Interviewer: The target is a bacterial VOC family protein: MILGIEHTAIASPDPAALAQWYVDTLGFVINYRGSTAFFVKAPNGTMIEIIPAEGDRGGNTLKTPGLRHLALTVGDFEAALAELRAKNVHFLSEPSESKGNKVVFFTDPEGNILHLLYRATPLA

The starting antibody Fv is: VH: EVQLQQSGPELVKPGASVKISCKASGYTFTRYKIHWVKQSHGKSLEWVGYTVLLIDYKGYNQKFKSKATLTLDNSSRTAYMELRSLTSEDSAVYYCVRVPIGRDGGLFDYWGQGTTLTVSS VL: DIKMTQSPSSMYASLGERVTITCKASQGISNQVSWFQQKPGKSPKTLIYRASTLDDGVPSRFSGSGSGQDYSLTISSLEYEDMGIYYCLQYFYSRNTFGAGTKLELK

Predicted complex (target, then binder):
């Protein structure tokens, strides 16, 4: 029986710097520090593993096959957005709202696609 | 070598439409946003809007939302700005400019050569 | 909309002079200011972003400073090649607004 997704991995040319960005900007904590890899843990216990990268970053678009983005859940969308704006986060879009769901796309310093997500009615 | 090659000068009549192109080369097209800037009377700069291929997004300055349509064609690595219902106030030099994703959002690091639009009665 | 009030609109300066150009935002913009130089007949060129970070290849005589609503571009010792029009840009809230420009002319 599969119980869930324990973490998602990101390959990074500078794992320590990227891990620190997730701590400083998104409020994650480093809960494991290996010789070359890091885990950063969100307040709800979900994690991102950050491992060393090799080679060049490919060019992906919205519909390129593969993993696309990470959606980050928030309790207060407007407060989270204001905090990210004050931290000079690289936004890809303006905020949008549809049927009570709020989204805004941005990136980490390495260009990995993230978005904030607030759902008025959680998916069951 | 990085290039943003814009289409040539346009002389058009009021009420017409024009489509300005901006062809990118020498870099990975999907790693940059493309912004558009209007320069009036050789000095006044106004931001028109931008496009983000990665998420198929177009953002506009509200002043230009009814005037401009921004599109991208990834296969030709070309950004487009269409201006409609032209008046003499649309006469300007229009620039495309790239902004690297994952870097500071104010880093307008390469500008096209500009496209002069003249709307004459 | 965030307005950028740039001053002066034009100025004359001598070679070797220290030149300062200012921009005032209508609200705090968290250092999200860029500065551009445009020489006659050319496209604008980025000098500074994030209020004080010098773009690659820009001479060290250029510097930026400020916080909150008040920002400055300084040329420590004016050179002939520095003639042109200078612009500030705010990019807070993703709605970009330019200052009106400062024409810098040799005295």
């Amino acid at each position: 029986m599969i119980l869930g997704i324990e973490h998602t991995a990101i390959a990074s040319p500078d794992p320590a710097a990227l891990a620190q960005w997730y701590v400083d900007t998104l409020g994650f904590v480093i809960n494991y520090r290996g010789s070359t890899a890091f885990f950063v843990k969100a307040p709800n216990g979900t994690m991102i593993e950050i491992i060393p990268a090799e080679g060049d970053r490919g060019g992906n678009t919205l519909k390129t096959p593969g993993l696309r983005h990470l959606a980050l859940t928030v309790g207060d969308f407007e407060a989270a957005l204001a905090e990210l704006r004050a931290k000079n986060v690289h936004f890809l879009s303006e905020p949008s709202e549809s049927k009570g769901n709020k989204v805004v796309f941005f990136t980490d310093p390495e260009g990995n696609i993230l978005h904030l997500l607030y759902r008025a009615t959680p998916l069951a | 070598e990085v290039q943003l090659q814009q289409s040539g000068p346009e002389l058009v009549k009021p009420g017409a439409s024009v489509k300005i192109s901006c062809k990118a080369s020498g870099y990975t097209f999907t790693r940059y946003k493309i912004h558009w800037v209007k320069q009036s009377h050789g000095k006044s700069l106004e931001w028109v809007g931008y496009t983000v291929l990665l998420i198929d997004y177009k953002g506009y300055n509200q002043k230009f939302k009814s005037k401009a349509t921004l599109t991208l064609d990834n296969s030709s690595r070309t950004a487009y700005m269409e201006l409609r219902s032209l008046t003499s106030e649309d006469s300007a030099v229009y620039y495309c400019v790239r902004v690297p994703i994952g870097r500071d959002g104010g880093l307008f690091d390469y500008w096209g050569q500009g496209t002069t639009l003249t709307v004459s009665s | 909309d965030i307005k950028m009030t740039q001053s002066p609109s034009s100025m004359y300066a001598s070679l070797g002079e220290r030149v300062t150009i200012t921009c005032k935002a209508s609200q705090g913009i968290s250092n999200q200011v860029s500065w551009f130089q445009q020489k006659p007949g050319k496209s604008p060129k980025t000098l500074i972003y994030r209020a004080s970070t010098l773009d690659d290849g820009v001479p060290s005589r250029f510097s930026g400073s400020g916080s909150g609503q008040d920002y400055s571009l300084t040329i420590s010792s004016l050179e002939y090649e520095d003639m042109g029009i200078y612009y500030c840009l705010q990019y807070f809230y993703s709605r970009n607004t330019f200052g009106a420009g400062t024409k810098l002319e040799l005295k």

Where do they meet?

Designer: Mainly along target R85 to E94, the neighboring F105 to I113, and the R57 to K63 loop. Binder residues carry HC or LC for heavy or light chain, numbered sequentially along each; unprefixed residues are the target's. All structures and outcomes here are computed, not measured, and real binding may differ.

Interviewer: What does HC K33L with HC G102Q do?

Designer: It is predicted to destabilize the complex severely. HC K33 in CDR-H1 rests on H90 and hydrogen-bonds to the F91 backbone, which leucine cannot do. HC G102 in CDR-H3 lies near T107, where glutamine may not fit. No reliable pose emerges.

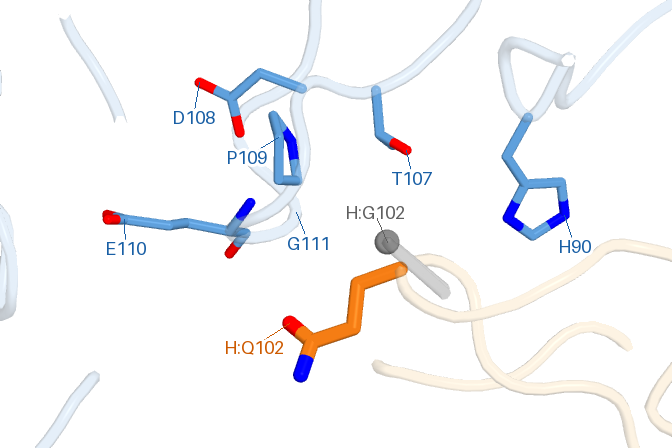
HC G102Q near target H90 and T107 to G111, with the old side chain gray, the new orange and target residues blue. In every panel, a dashed line is a polar contact in that particular model; the description keeps to bonds found in a majority of the models.

Interviewer: And HC Y57I with HC G105S?

Designer: This mutant is predicted to be very damaging. HC Y57 in CDR-H2 covers S93 and E94 and hydrogen-bonds to the E94 backbone; isoleucine has no hydroxyl to offer. HC G105 only grazes H90. The mutant's placement is uncertain, so either mutation could be responsible.

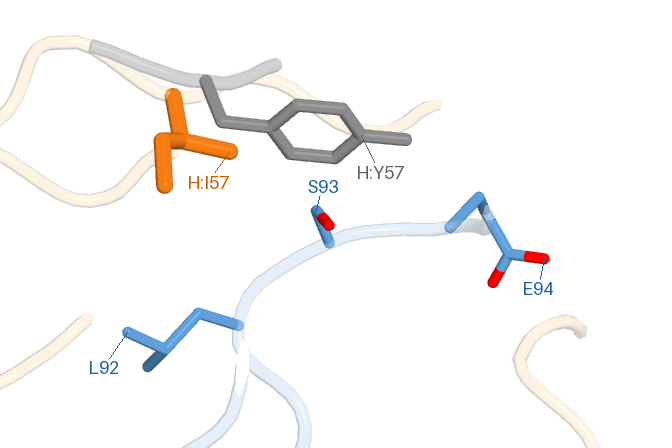
HC Y57I overlaid on the earlier pose, beside target L92, S93 and E94.

Interviewer: HC V52P with HC R103Y?

Designer: Binding is predicted to weaken sharply. HC V52 sits against L92, and the HC R103 backbone hydrogen-bonds to H90. Proline might distort CDR-H2, but there is no trustworthy pose to check.

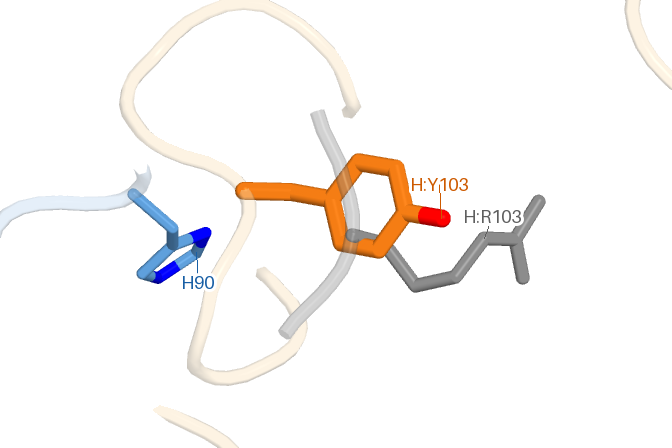
HC R103Y overlaid on the earlier pose, near target H90.

Interviewer: HC I101D with LC Q32W?

Designer: The pair is predicted to destabilize the complex greatly, leaving no dependable pose. Aspartate puts charge where HC I101 meets L92 and T107. Bulky tryptophan replaces a CDR-L1 glutamine that touches N88 and hydrogen-bonds to the R85 backbone. Both are plausible costs.

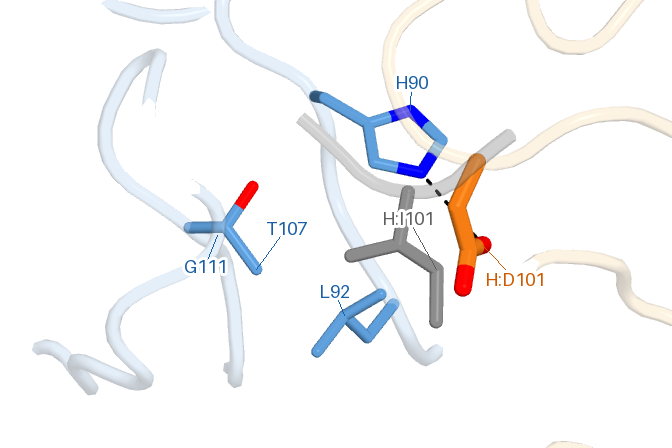
HC I101D among target H90, L92, T107 and G111.

Interviewer: What about LC Y93E with LC S94I?

Designer: These CDR-L3 mutations are predicted to strengthen binding, making this the best design so far. Isoleucine packs against F91 and E94, which serine only brushes. The added surface may outweigh losing LC Y93's contact with R85 and HC Y57's packing against E94. The glutamate finds no steady partner.

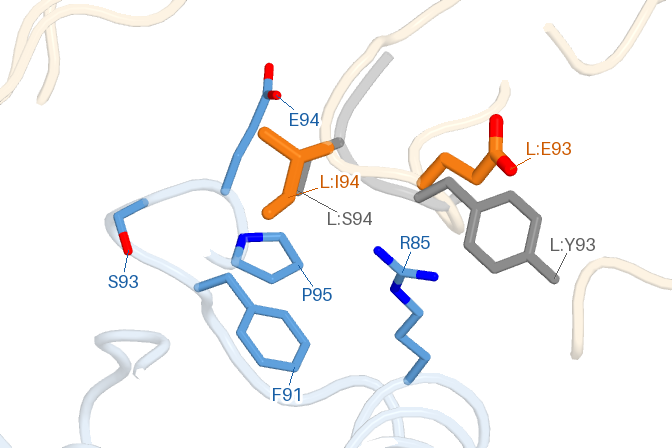
LC S94I and LC Y93E near target R85, F91 and E94.

Interviewer: Building on that, HC I55L with LC S30D?

Designer: It is predicted to be highly damaging. HC I55 in CDR-H2 nestles among hydrophobic L92, F105 and I113, while LC S30 just skims A86. With no credible pose, the cause stays open.

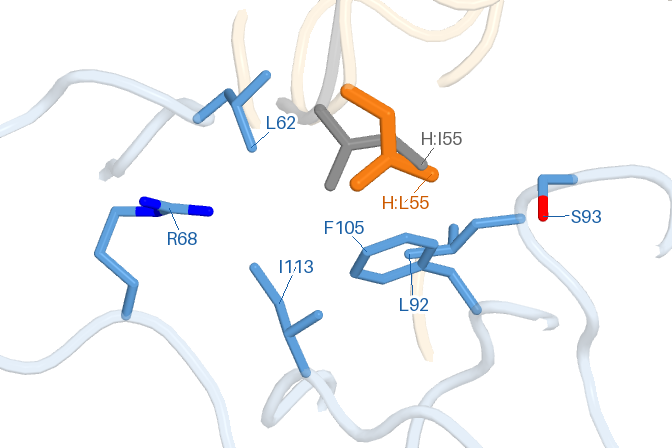
HC I55L near target L62, L92, F105 and I113.

Interviewer: LC R50K?

Designer: It is predicted to be tolerated, with no real change, and is not kept. Both positive side chains in CDR-L2 scarcely reach N88, though the HC P100 backbone loses a hydrogen bond to H90.

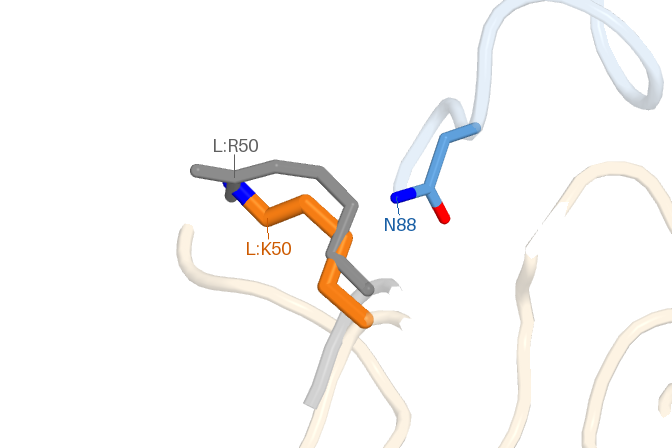
LC R50K beside target N88.

Interviewer: And LC R50P?

Designer: Proline is predicted to be advantageous and gives the best design so far. It has no steady target contact, so the effect is probably indirect, perhaps through loop positioning. HC R103 gains packing and a backbone hydrogen bond with P109, and HC T30 meets T61, while HC K33 loses its hold on H90 and F91.

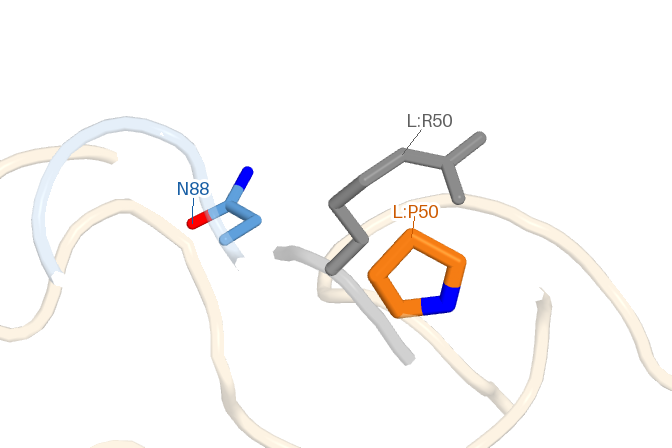
LC R50P beside target N88.

Interviewer: What does HC I55L do to that design?

Designer: On its own it is predicted to weaken binding greatly. Leucine retains L92, F105 and I113 but loses L62. Since the two side chains are isomers, the patch seems to select for shape, favoring isoleucine's branch near the backbone.

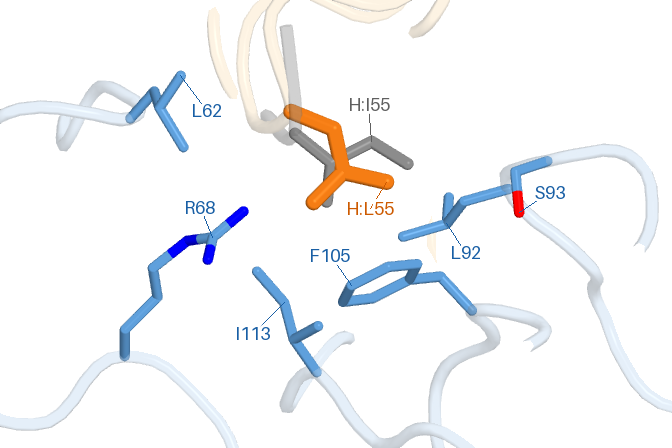
HC I55L facing target L62, L92, F105 and I113.

Interviewer: HC I55L with LC T53N?

Designer: This is predicted to destabilize the complex severely. Leucine misses both L62 and I113, and HC T30 leaves T61. LC position 53 has no steady contact either way, so leucine is the likelier cause.

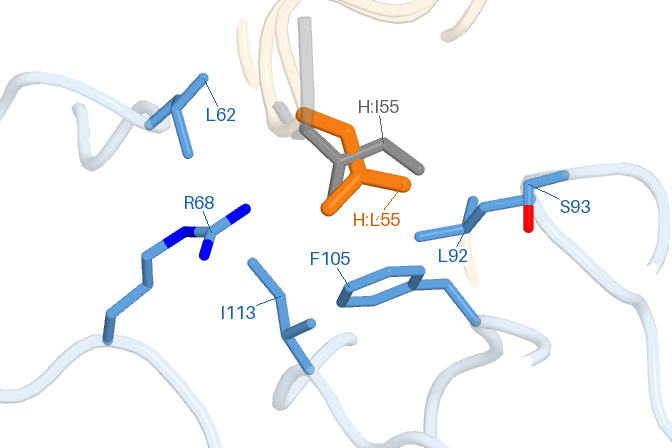
HC I55L amid target L62, L92, F105 and I113.

Interviewer: HC R31Y with HC I55L?

Designer: Again, binding is predicted to weaken greatly. Tyrosine in CDR-H1 removes a positive charge close to R57 and hydrogen-bonds to R57 and the G58 backbone. Yet leucine, while keeping L62, loses I113, and HC I101 leaves T107. Any benefit from tyrosine is apparently swamped.

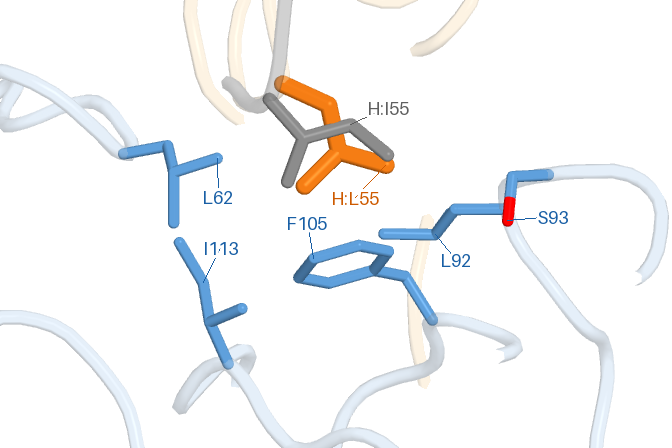
HC I55L with target L62, L92, F105 and I113.

Interviewer: HC T28N with LC Q32K?

Designer: The mutant is predicted to be damaging. Asparagine, replacing a threonine that grazes G59, hydrogen-bonds to the R57 backbone. Lysine still touches N88 but forfeits glutamine's hydrogen bonds to it and the R85 backbone, perhaps the greater effect. The HC R103 bond to P109 also goes, as does light-chain packing on R85 and H90.

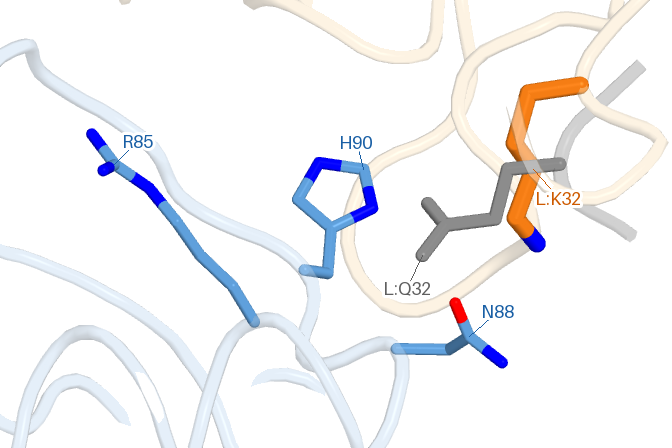
LC Q32K near target R85, N88 and H90.

Interviewer: HC T30V with HC K33M?

Designer: Together they are predicted to stabilize the complex, and this becomes the best design so far. Valine keeps G59 but drops T61. Methionine packs against H90 and L92, where lysine by now makes little contact; an uncharged chain plausibly suits that surface. LC E93 also gains a salt bridge to R85, so the credit is hard to divide.

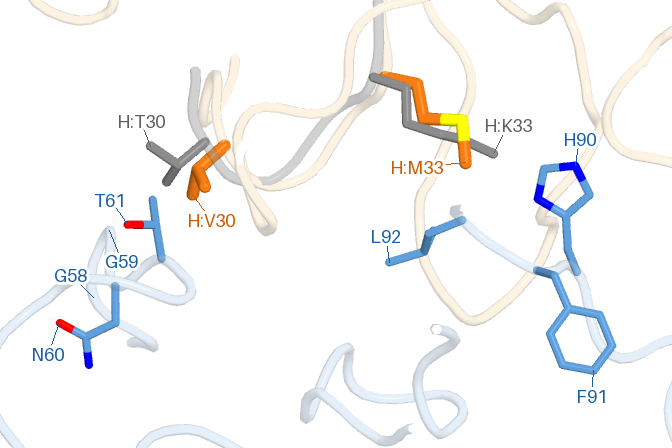
HC T30V and HC K33M near target G59, T61, H90 and L92.

Interviewer: From there, HC L54Q with HC G106S?

Designer: They are predicted to weaken binding. HC L54 lies against I113 and shares a backbone hydrogen bond with L62; polar glutamine only skims them, and HC I55 loses both too. Serine's new hydrogen bond to H90 and added packing elsewhere apparently cannot compensate.

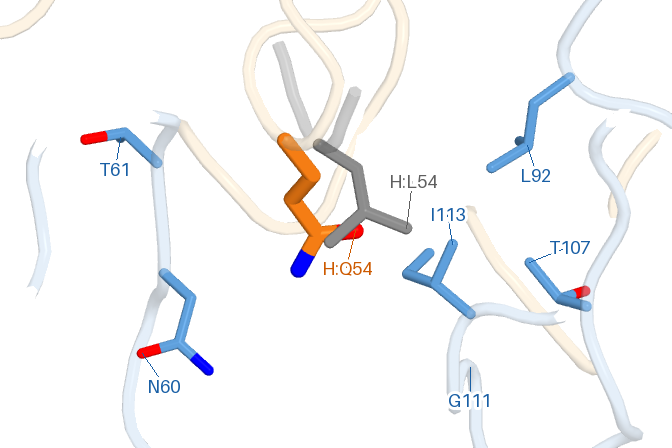
HC L54Q near target N60, T61, G111 and I113.

Interviewer: HC G102K with LC F92E?

Designer: The combination is predicted to be very damaging. Lysine reaches E110, but glycine's backbone hydrogen bond to T107 disappears, along with neighboring contacts to T107 and P109, suggesting a displaced CDR-H3. Glutamate loses phenylalanine's packing against R85 and forms no salt bridge.

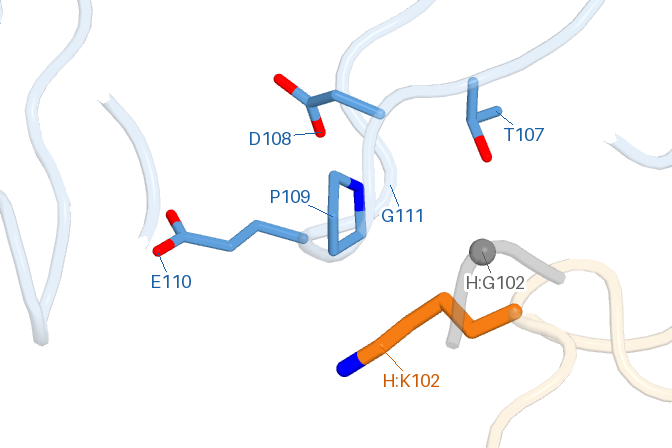
HC G102K alongside target T107 to G111.

Interviewer: HC R103K with HC G105T?

Designer: The complex is predicted to be strongly destabilized. Lysine preserves the charge but loses arginine's packing and backbone bond with P109. Threonine presses on H90 and may shift the interface: LC Q32 trades the R85 backbone for H90, and HC M33 leaves L92.

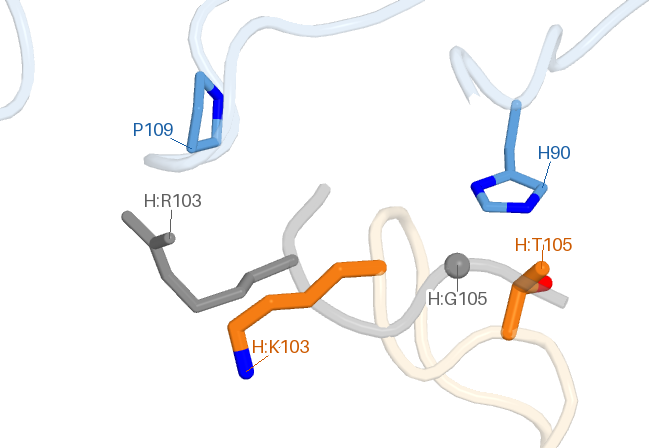
HC R103K and HC G105T near target H90 and P109.

Interviewer: Which design comes out best overall?

Designer: The one carrying HC T30V, HC K33M, LC R50P, LC Y93E and LC S94I. It has a confidently modelled interface and is predicted to bind far more strongly than the start: VH: EVQLQQSGPELVKPGASVKISCKASGYTFVRYMIHWVKQSHGKSLEWVGYTVLLIDYKGYNQKFKSKATLTLDNSSRTAYMELRSLTSEDSAVYYCVRVPIGRDGGLFDYWGQGTTLTVSS VL: DIKMTQSPSSMYASLGERVTITCKASQGISNQVSWFQQKPGKSPKTLIYPASTLDDGVPSRFSGSGSGQDYSLTISSLEYEDMGIYYCLQYFEIRNTFGAGTKLELK

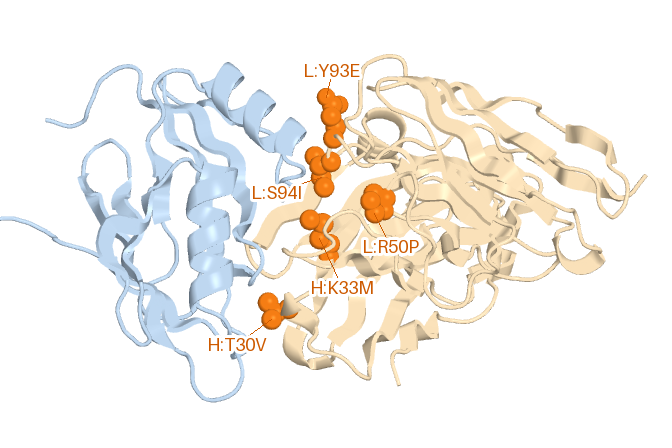
The final complex, with the target pale blue, the binder pale orange and side chains that differ from the start as orange spheres.

Interviewer: So what does this target want?

Designer: The predictions favor closely fitted hydrophobic side chains around L62, L92, F105 and I113: above all HC I55, supported by HC V52, HC L54, HC I101 and HC M33. Around these, they favor HC G102 and HC R103 making backbone bonds to T107 and P109, HC Y57 and LC I94 by E94, and LC Q32's amide bonding to R85 and N88. R85 also takes aromatic LC F92 and acidic LC E93, while proline suits LC position 50.

They disfavor leucine at HC position 55 most clearly. On weaker evidence from paired mutations, they also argue against polar residues in the hydrophobic patch, larger replacements for the CDR-H3 glycines, and trading existing packing for a new charge or hydrogen bond.